# Fitting a minibinder to the sulfur carrier protein ThiS

A binder at this site has to cover greasy side chains while accommodating the charged groups beside them. The target is the sulfur carrier protein ThiS from Sphingomonadales, whose strands and loops mix alanine, valine, isoleucine and phenylalanine with glutamate and arginine. All structures here are computed models, and every binding outcome is a prediction drawn from them.

Target sequence: MEKPYMAAGRQAQRRLMVYDGTASIRVNGSHRRVRQGMTVAELALELGLEPTRVAVERNLEIVPRSTLAEVVIQDGDDFEIVTFVGGG

Starting binder, a 94-residue helical minibinder: SAEELAREAARRLREKAGEGSLEEMEQIVYILLARAGIDAKRYPKKFADVRKKAEKLLERGRSPEELAELFGDLIAEIVKENPEKAEEIRRIIQ

Co-folded model of the target and the binder:
Amino acid sequence: MEKPYMAAGRQAQRRLMVYDGTASIRVNGSHRRVRQGMTVAELALELGLEPTRVAVERNLEIVPRSTLAEVVIQDGDDFEIVTFVGGG
Amino acid sequence: SAEELAREAARRLREKAGEGSLEEMEQIVYILLARAGIDAKRYPKKFADVRKKAEKLLERGRSPEELAELFGDLIAEIVKENPEKAEEIRRIIQ
């Protein structure tokens, strides 16, 4: 009878599978939950901002605007996001 | 003093700007002001003047440190108009 607990690793994966699928972050000082896999560009859009017209600091580092669609948000990220002064 | 704030801000700007470009310095200043609760839209002329000076420096091949000094001066000028924010700005710069 082969029912060895090869499931030890499966137990750990089960805990990962029940994870709620969200990341907890801060944006401009306020707590926010976002879906796993969300990019910074998507976050800006959820905030009602244009990704091409924002300045973003993630964990105290500037995020180049050209990369916003490629940077995946991580649990615990701290963002400052502001709109550029237009026409100015 | 305003001179001390300008120098500390310039130092911090140079530390944070990876390439030291005009765009990077400007982005950092926008974010710093926002964190301190200062609306950059209130200072369009100050930003325009600094941008013109920065472009002139770049045309002459001047260093990113000189760009940082220009933007440090900008921060100090804005803090003079917002003295209640000075402590927060200094904390952010540290």
């Amino acid at each position: 009878m082969e029912k060895p607990y090869m499931a030890a690793g499966r137990q750990a994966q089960r805990r990962l599978m029940v994870y709620d699928g969200t990341a907890s972050i801060r944006v401009n000082g306020s707590h926010r939950r976002v879906r796993q896999g969300m990019t910074v560009a998507e976050l800006a859009l959820e905030l009602g901002l244009e990704p091409t017209r924002v300045a973003v600091e993630r964990n105290l580092e500037i995020v180049p605007r050209s990369t916003l669609a490629e940077v995946v948000i991580q649990d615990g990220d701290d963002f400052e996001i502001v709109t550029f002064v237009g026409g100015g | 003093s305003a001179e001390e704030l300008a120098r500390e801000a310039a130092r911090r700007l140079r530390e944070k700007a990876g390439e030291g470009s005009l765009e990077e310095m400007e982005q950092i200043v926008y974010i710093l002001l926002a964190r301190a609760g200062i609306d950059a839209k209130r200072y369009p002329k100050k930003f325009a003047d600094v941008r013109k000076k920065a472009e002139k420096l770049l045309e002459r091949g001047r260093s990113p440190e000189e760009l940082a000094e220009l933007f440090g001066d900008l921060i100090a000028e804005i803090v003079k108009e917002n003295p209640e924010k000075a402590e927060e700005i200094r904390r952010i710069i540290q």

Each variant is compared with the template, the best design so far, beginning with this one.

## The second helix and its surroundings

Problem: What does Tyr30→Asp/Arg51→Phe, in the binder's second and third helices, do?

Solution: The variant scores level with the template and is set aside. Asp30 rests against target Phe84 as the tyrosine did, while Phe51 only grazes target Gly87. Binder Glu23 gains contacts with target Arg65 and Ser66, and binder Glu26 pairs with Arg65, without net benefit.

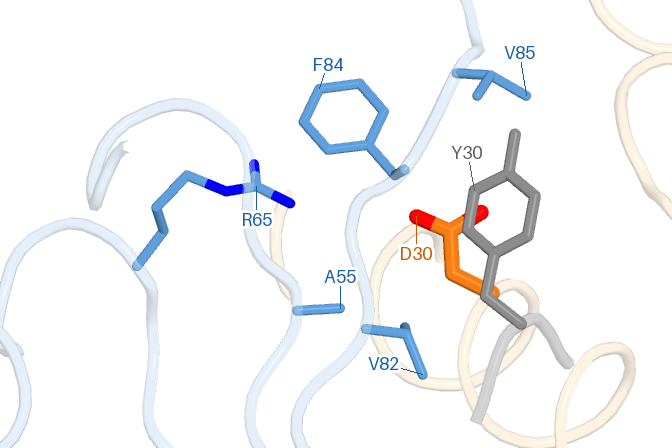
Tyr30→Asp near target Arg65, Phe84 and Val85, with the old side chain gray, the new one orange and target residues blue. The close-ups each come from a single predicted structure, whose polar contacts are dashed; the text counts only contacts that most of the models share.

Problem: Does Glu65→Asp, in the binder's fourth helix, matter?

Solution: It is predicted to be tolerated, and the template stays. Neither acid makes lasting contact with the target. Binder Ala34 loses its contact with target Val82 at no apparent cost.

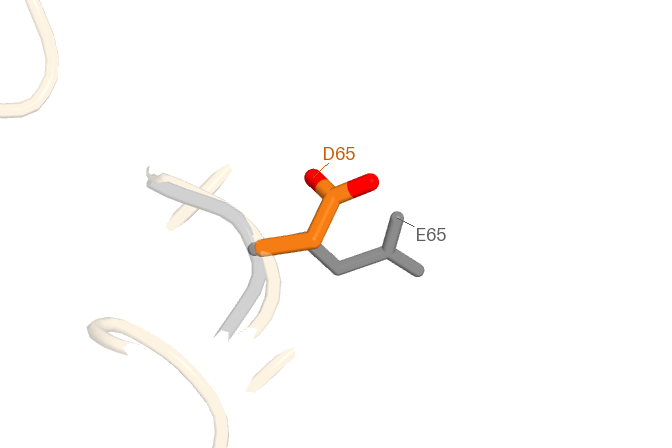
Glu65→Asp, with the old binder laid onto the new pose and no target residue near enough to draw.

Problem: How does Ile31→Arg, in the second helix, fare?

Solution: The mutation is predicted to be damaging and is dropped. Ile31 lies across target Ala55, Val56, Glu57 and Glu80, but with arginine the complex cannot be modelled reliably. The glutamates might seem to invite a positive charge, yet this spot probably needs a compact nonpolar group.

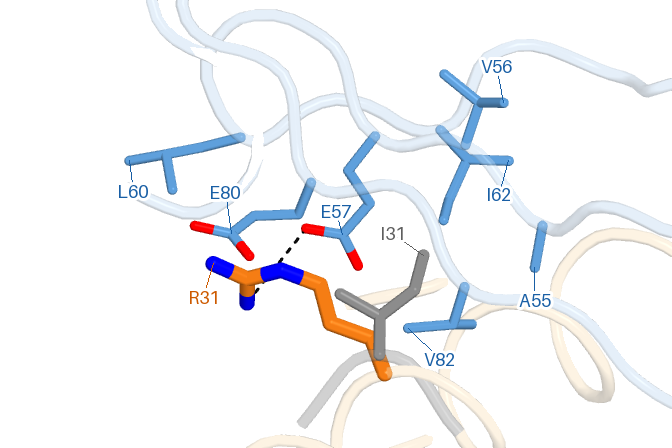
Ile31→Arg beside target Ala55, Val56, Glu57 and Glu80.

Problem: What follows from Glu23→Gln/Ala40→Trp, in the second helix and the loop after it?

Solution: This pair scores below the template and is discarded. Glu23 formed a salt bridge with target Arg65, whereas Ala40 stayed off the target. The variant has no dependable placement, so the lost charge, the added bulk or both could be responsible.

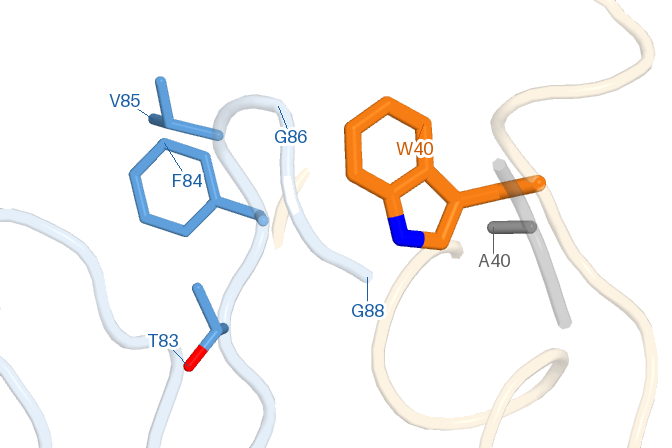
Ala40→Trp near target Thr83, Phe84 and Val85.

Problem: What happens with Tyr30→Glu?

Solution: Predicted binding is essentially unchanged, so the tyrosine stays. Glu30 still touches target Phe84 and adds a salt bridge to Arg65. Binder Glu23 gains contacts along target Pro64 to Ser66, but binder Ile31 and Arg35 stop packing against target Glu80. The gains and losses may cancel.

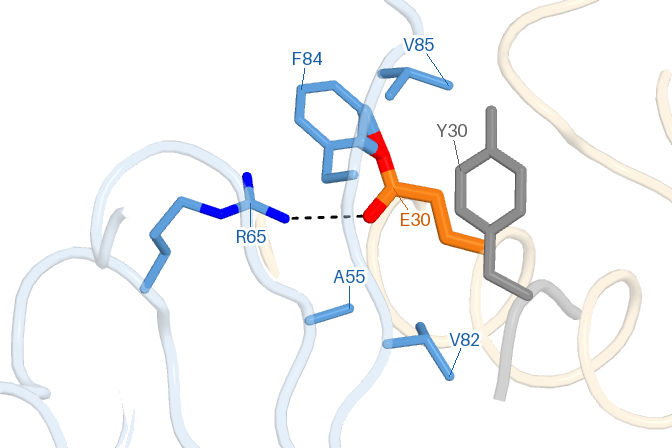
Tyr30→Glu with target Arg65, Phe84 and Val85.

Problem: What is the effect of shortening an acid with Glu23→Asp?

Solution: The change is predicted to be neutral and is not kept. Aspartate preserves the salt bridge to target Arg65, whose long, flexible side chain can presumably meet either acid.

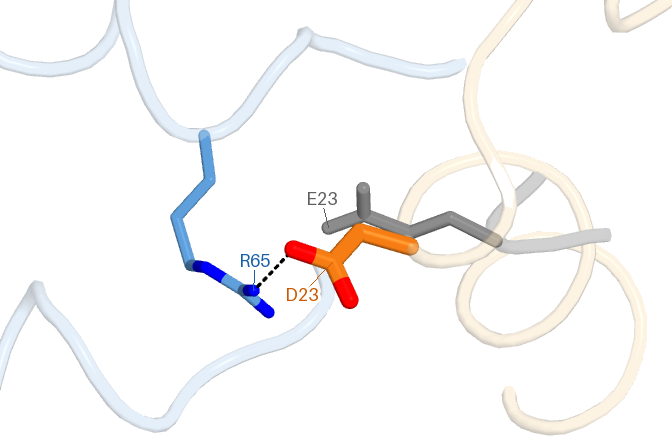
Glu23→Asp beside target Arg65.

Problem: How does Ile31→Tyr/Arg51→Leu compare?

Solution: It is predicted to weaken binding and is rejected. No trustworthy arrangement of the complex emerges. Arg51 had no regular partner on the target, so suspicion falls on crowding where Ile31 met the target's strands. That fits the arginine result at position 31, although this pair cannot isolate the cause.

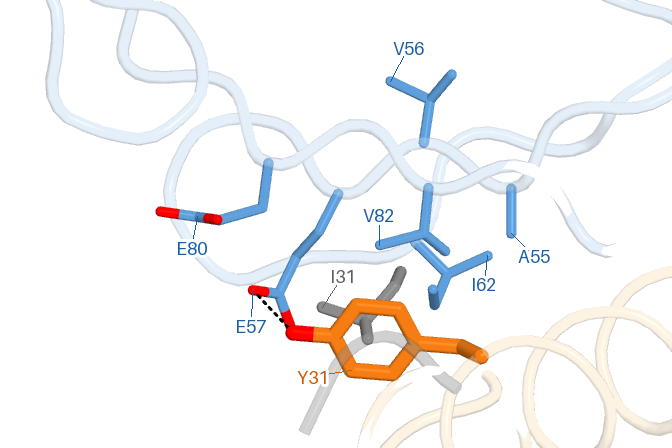
Ile31→Tyr among target Ala55, Val56, Glu57 and Glu80.

Problem: What comes of Gln27→Ala/Phe47→Leu, in the second and third helices?

Solution: The variant scores far above the template and replaces it. Ala27 keeps glutamine's contacts with target Ala55 and Ile62 but gives up Phe84. Leu47 reaches target Val85, which Phe47 did not.

Nearby, binder Glu26 now leans on Phe84, and binder Tyr30 meets Thr83 and hydrogen-bonds to the Val85 backbone, while binder Ala34 eases away from Val82. The smaller side chains may let this target loop settle against the binder, but neither mutation can be credited alone.

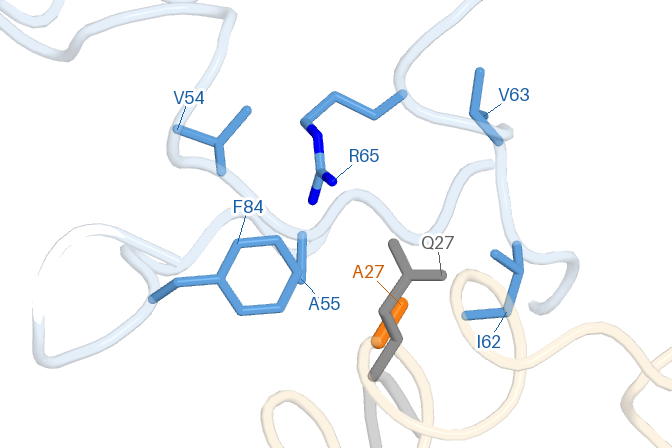
Gln27→Ala facing target Ala55, Ile62 and Phe84.

## The target's Phe84 loop and Glu57 strand

Problem: On this new template, what does Tyr30→Phe do?

Solution: It is predicted to weaken binding sharply, and tyrosine is retained. Phe30 keeps target Phe84 but loses Thr83, Val85 and the backbone hydrogen bond. Binder Ala34 returns to Val82, and binder Arg35 loses its salt bridge to Glu57.

Only a hydroxyl has been removed, so that group probably anchors the loop. Tyr30 lacked this hydrogen bond in the starting design, which may be why acids could replace it there.

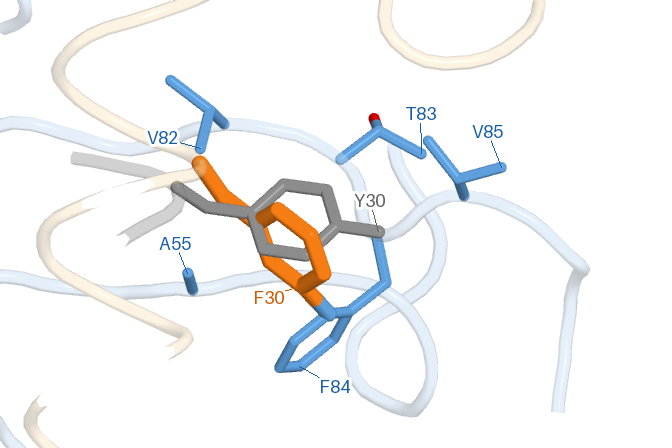
Tyr30→Phe beside target Thr83, Phe84 and Val85.

Problem: Does Lys16→Arg, in the binder's first helix, make a difference?

Solution: The two score about the same, and lysine stays. Both form a salt bridge with target Glu57 and a hydrogen bond to the Leu60 backbone, so either long, positive side chain appears to serve.

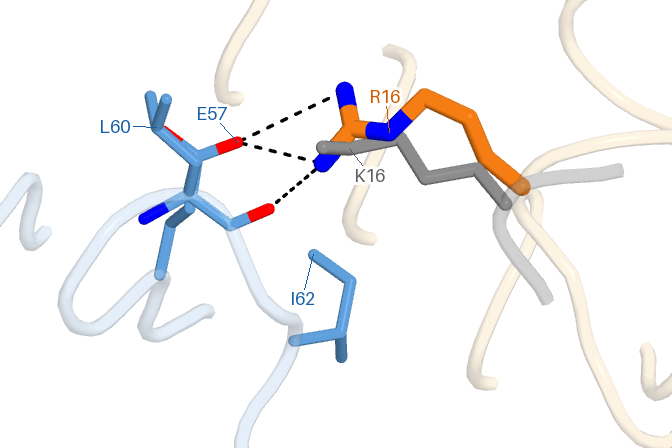
Lys16→Arg with target Glu57 and Leu60.

Problem: What about Lys16→Met/Ala34→Met?

Solution: The combination is predicted to be severely damaging and is abandoned. Uncharged Met16 loses both of lysine's polar links. Ala34 only brushed target Val82, whereas Met34 presses against Asn28, Glu80 and Val82. The added packing may fail to offset the loss at position 16, or may itself crowd the interface.

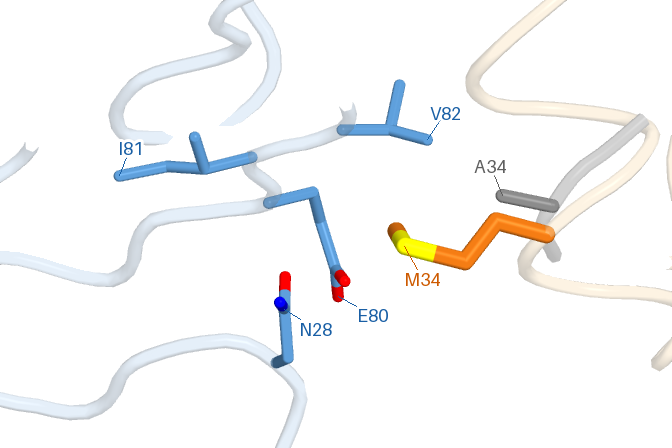
Ala34→Met near target Asn28, Glu80 and Val82.

## The binder's helices, at and behind the interface

Problem: How does Leu13→Ile, in the first helix, perform?

Solution: It is predicted to be advantageous and joins the template. Neither side chain engages the target consistently, so the contacts do not explain the gain. A change in the binder's internal packing is one possibility.

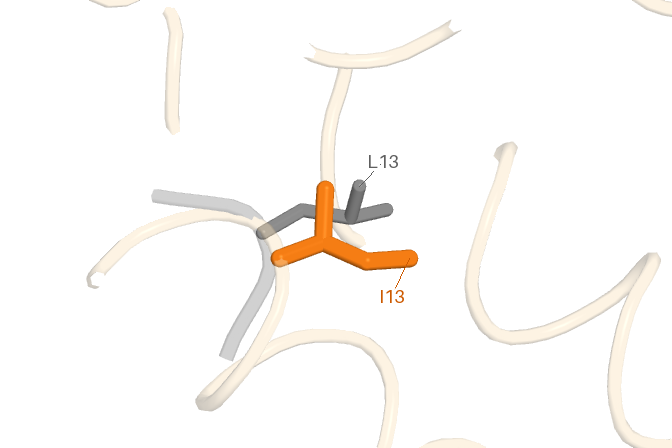
Leu13→Ile, with no target residue close enough to draw.

Problem: What does Glu26→Asp do in the second helix?

Solution: This variant scores below the template, so Glu26 remains. Both acids touch target Phe84, and binder Lys41 even gains a contact with Val85, leaving no obvious cause. Aspartate may offer the ring less nonpolar surface, or suit the helix less well.

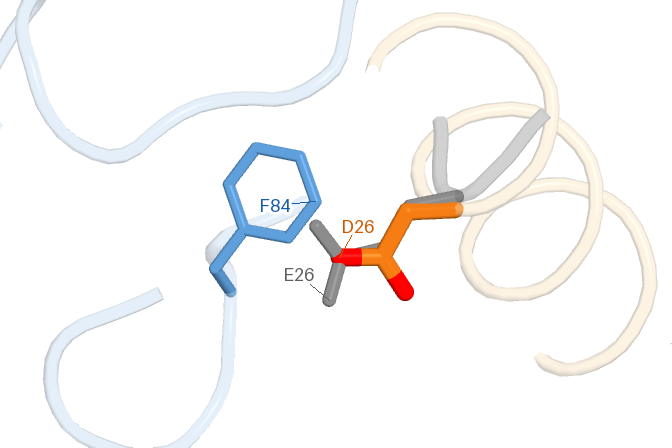
Glu26→Asp beside target Phe84.

Problem: What is the result of Arg35→Lys, near the end of that helix?

Solution: The mutation is predicted to strengthen binding and is carried forward. Arg35 formed salt bridges with target Glu57 and Glu80. Lys35 keeps the Glu57 bridge and still lies against Glu80 without pairing with its charge. Losing a bridge does not account for a gain, though the slimmer lysine may fit more easily.

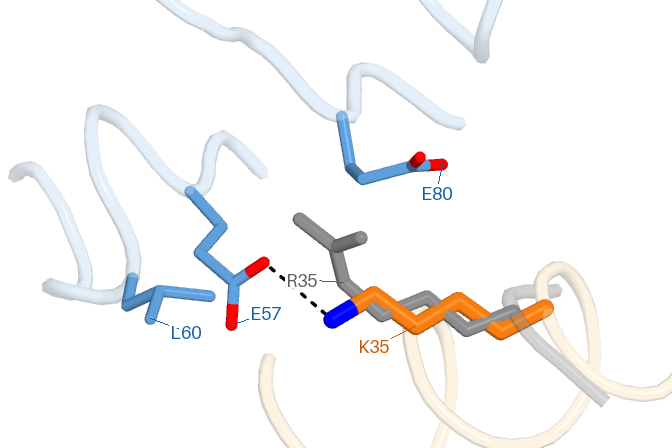
Arg35→Lys with target Glu57, Leu60 and Glu80.

Problem: How does Tyr30→Ile/Leu47→Phe fare?

Solution: It scores far below the template and is dropped. Ile30 touches target Ala55, Val82 and Phe84, giving up Thr83 and all ties to Val85, and Phe47 also loses Val85. Binder Glu26 leaves Phe84 and binder Ile31 leaves Glu80, while binder Lys41 picks up Phe84 and Val85. The hold on the loop seems to come undone, and either mutation could contribute.

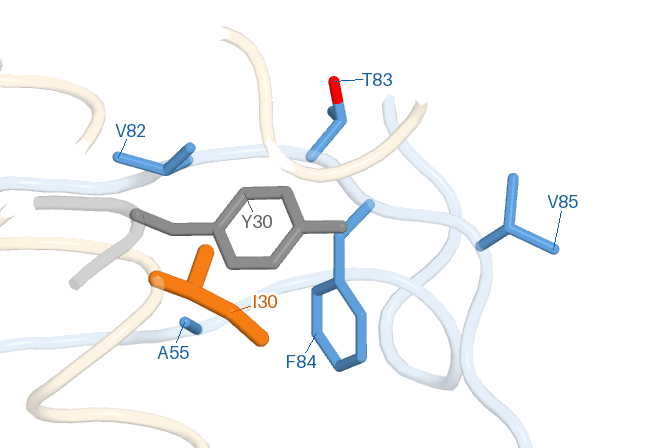
Tyr30→Ile among target Ala55, Val82, Phe84 and Val85.

Problem: Does Ile89→Val, in the fifth helix, change anything?

Solution: It is predicted to be tolerated without benefit, and the template stands. Both residues stay clear of the target.

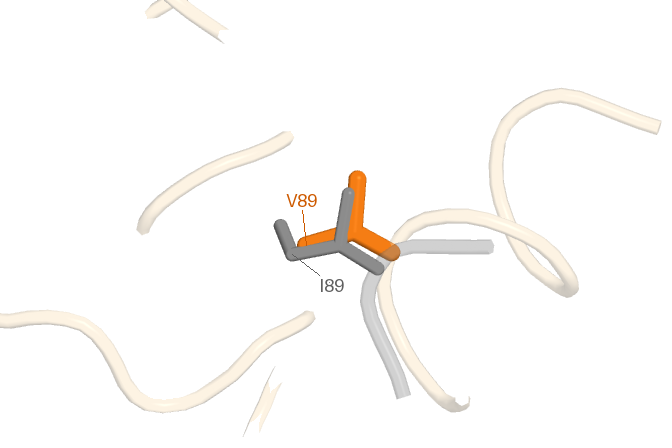
Ile89→Val, with no target residue within drawing range.

## The whole interface

The best design carries Leu13→Ile/Gln27→Ala/Arg35→Lys/Phe47→Leu. It scores far above the starting binder, and its interface is modelled with confidence.

Final binder: SAEELAREAARRIREKAGEGSLEEMEAIVYILLAKAGIDAKRYPKKLADVRKKAEKLLERGRSPEELAELFGDLIAEIVKENPEKAEEIRRIIQ

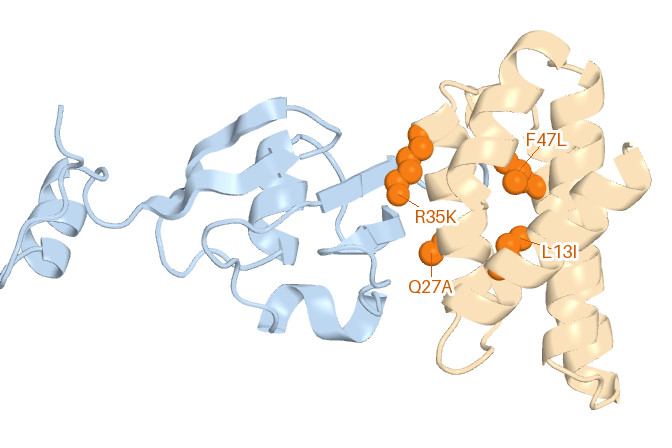
The final complex, with the target pale blue, the binder pale orange and side chains that differ from the start as orange spheres.

The predictions favor compact nonpolar side chains over the target's strands and Ile62, supplied by binder Ala27, Ile28 and Ile31. At the target's Phe84 loop they favor Tyr30 with its hydrogen bond to the Val85 backbone, flanked by Glu26 against Phe84 and Leu47 against Val85. Ala27 and Leu47 are supported as a pair.

Around target Glu57, they favor positive charge, with lysine or arginine at binder position 16 and preferably lysine at 35. Either acid at position 23 suited target Arg65 on the starting template, and behind the interface isoleucine is preferred at 13.

They argue against bulky or charged residues at 31, removing the Tyr30 hydroxyl once it anchors the loop, and shortening Glu26. Neutralizing position 16 or 23 and enlarging 34 or 40 are also suspect, although these mutations were tested only in pairs.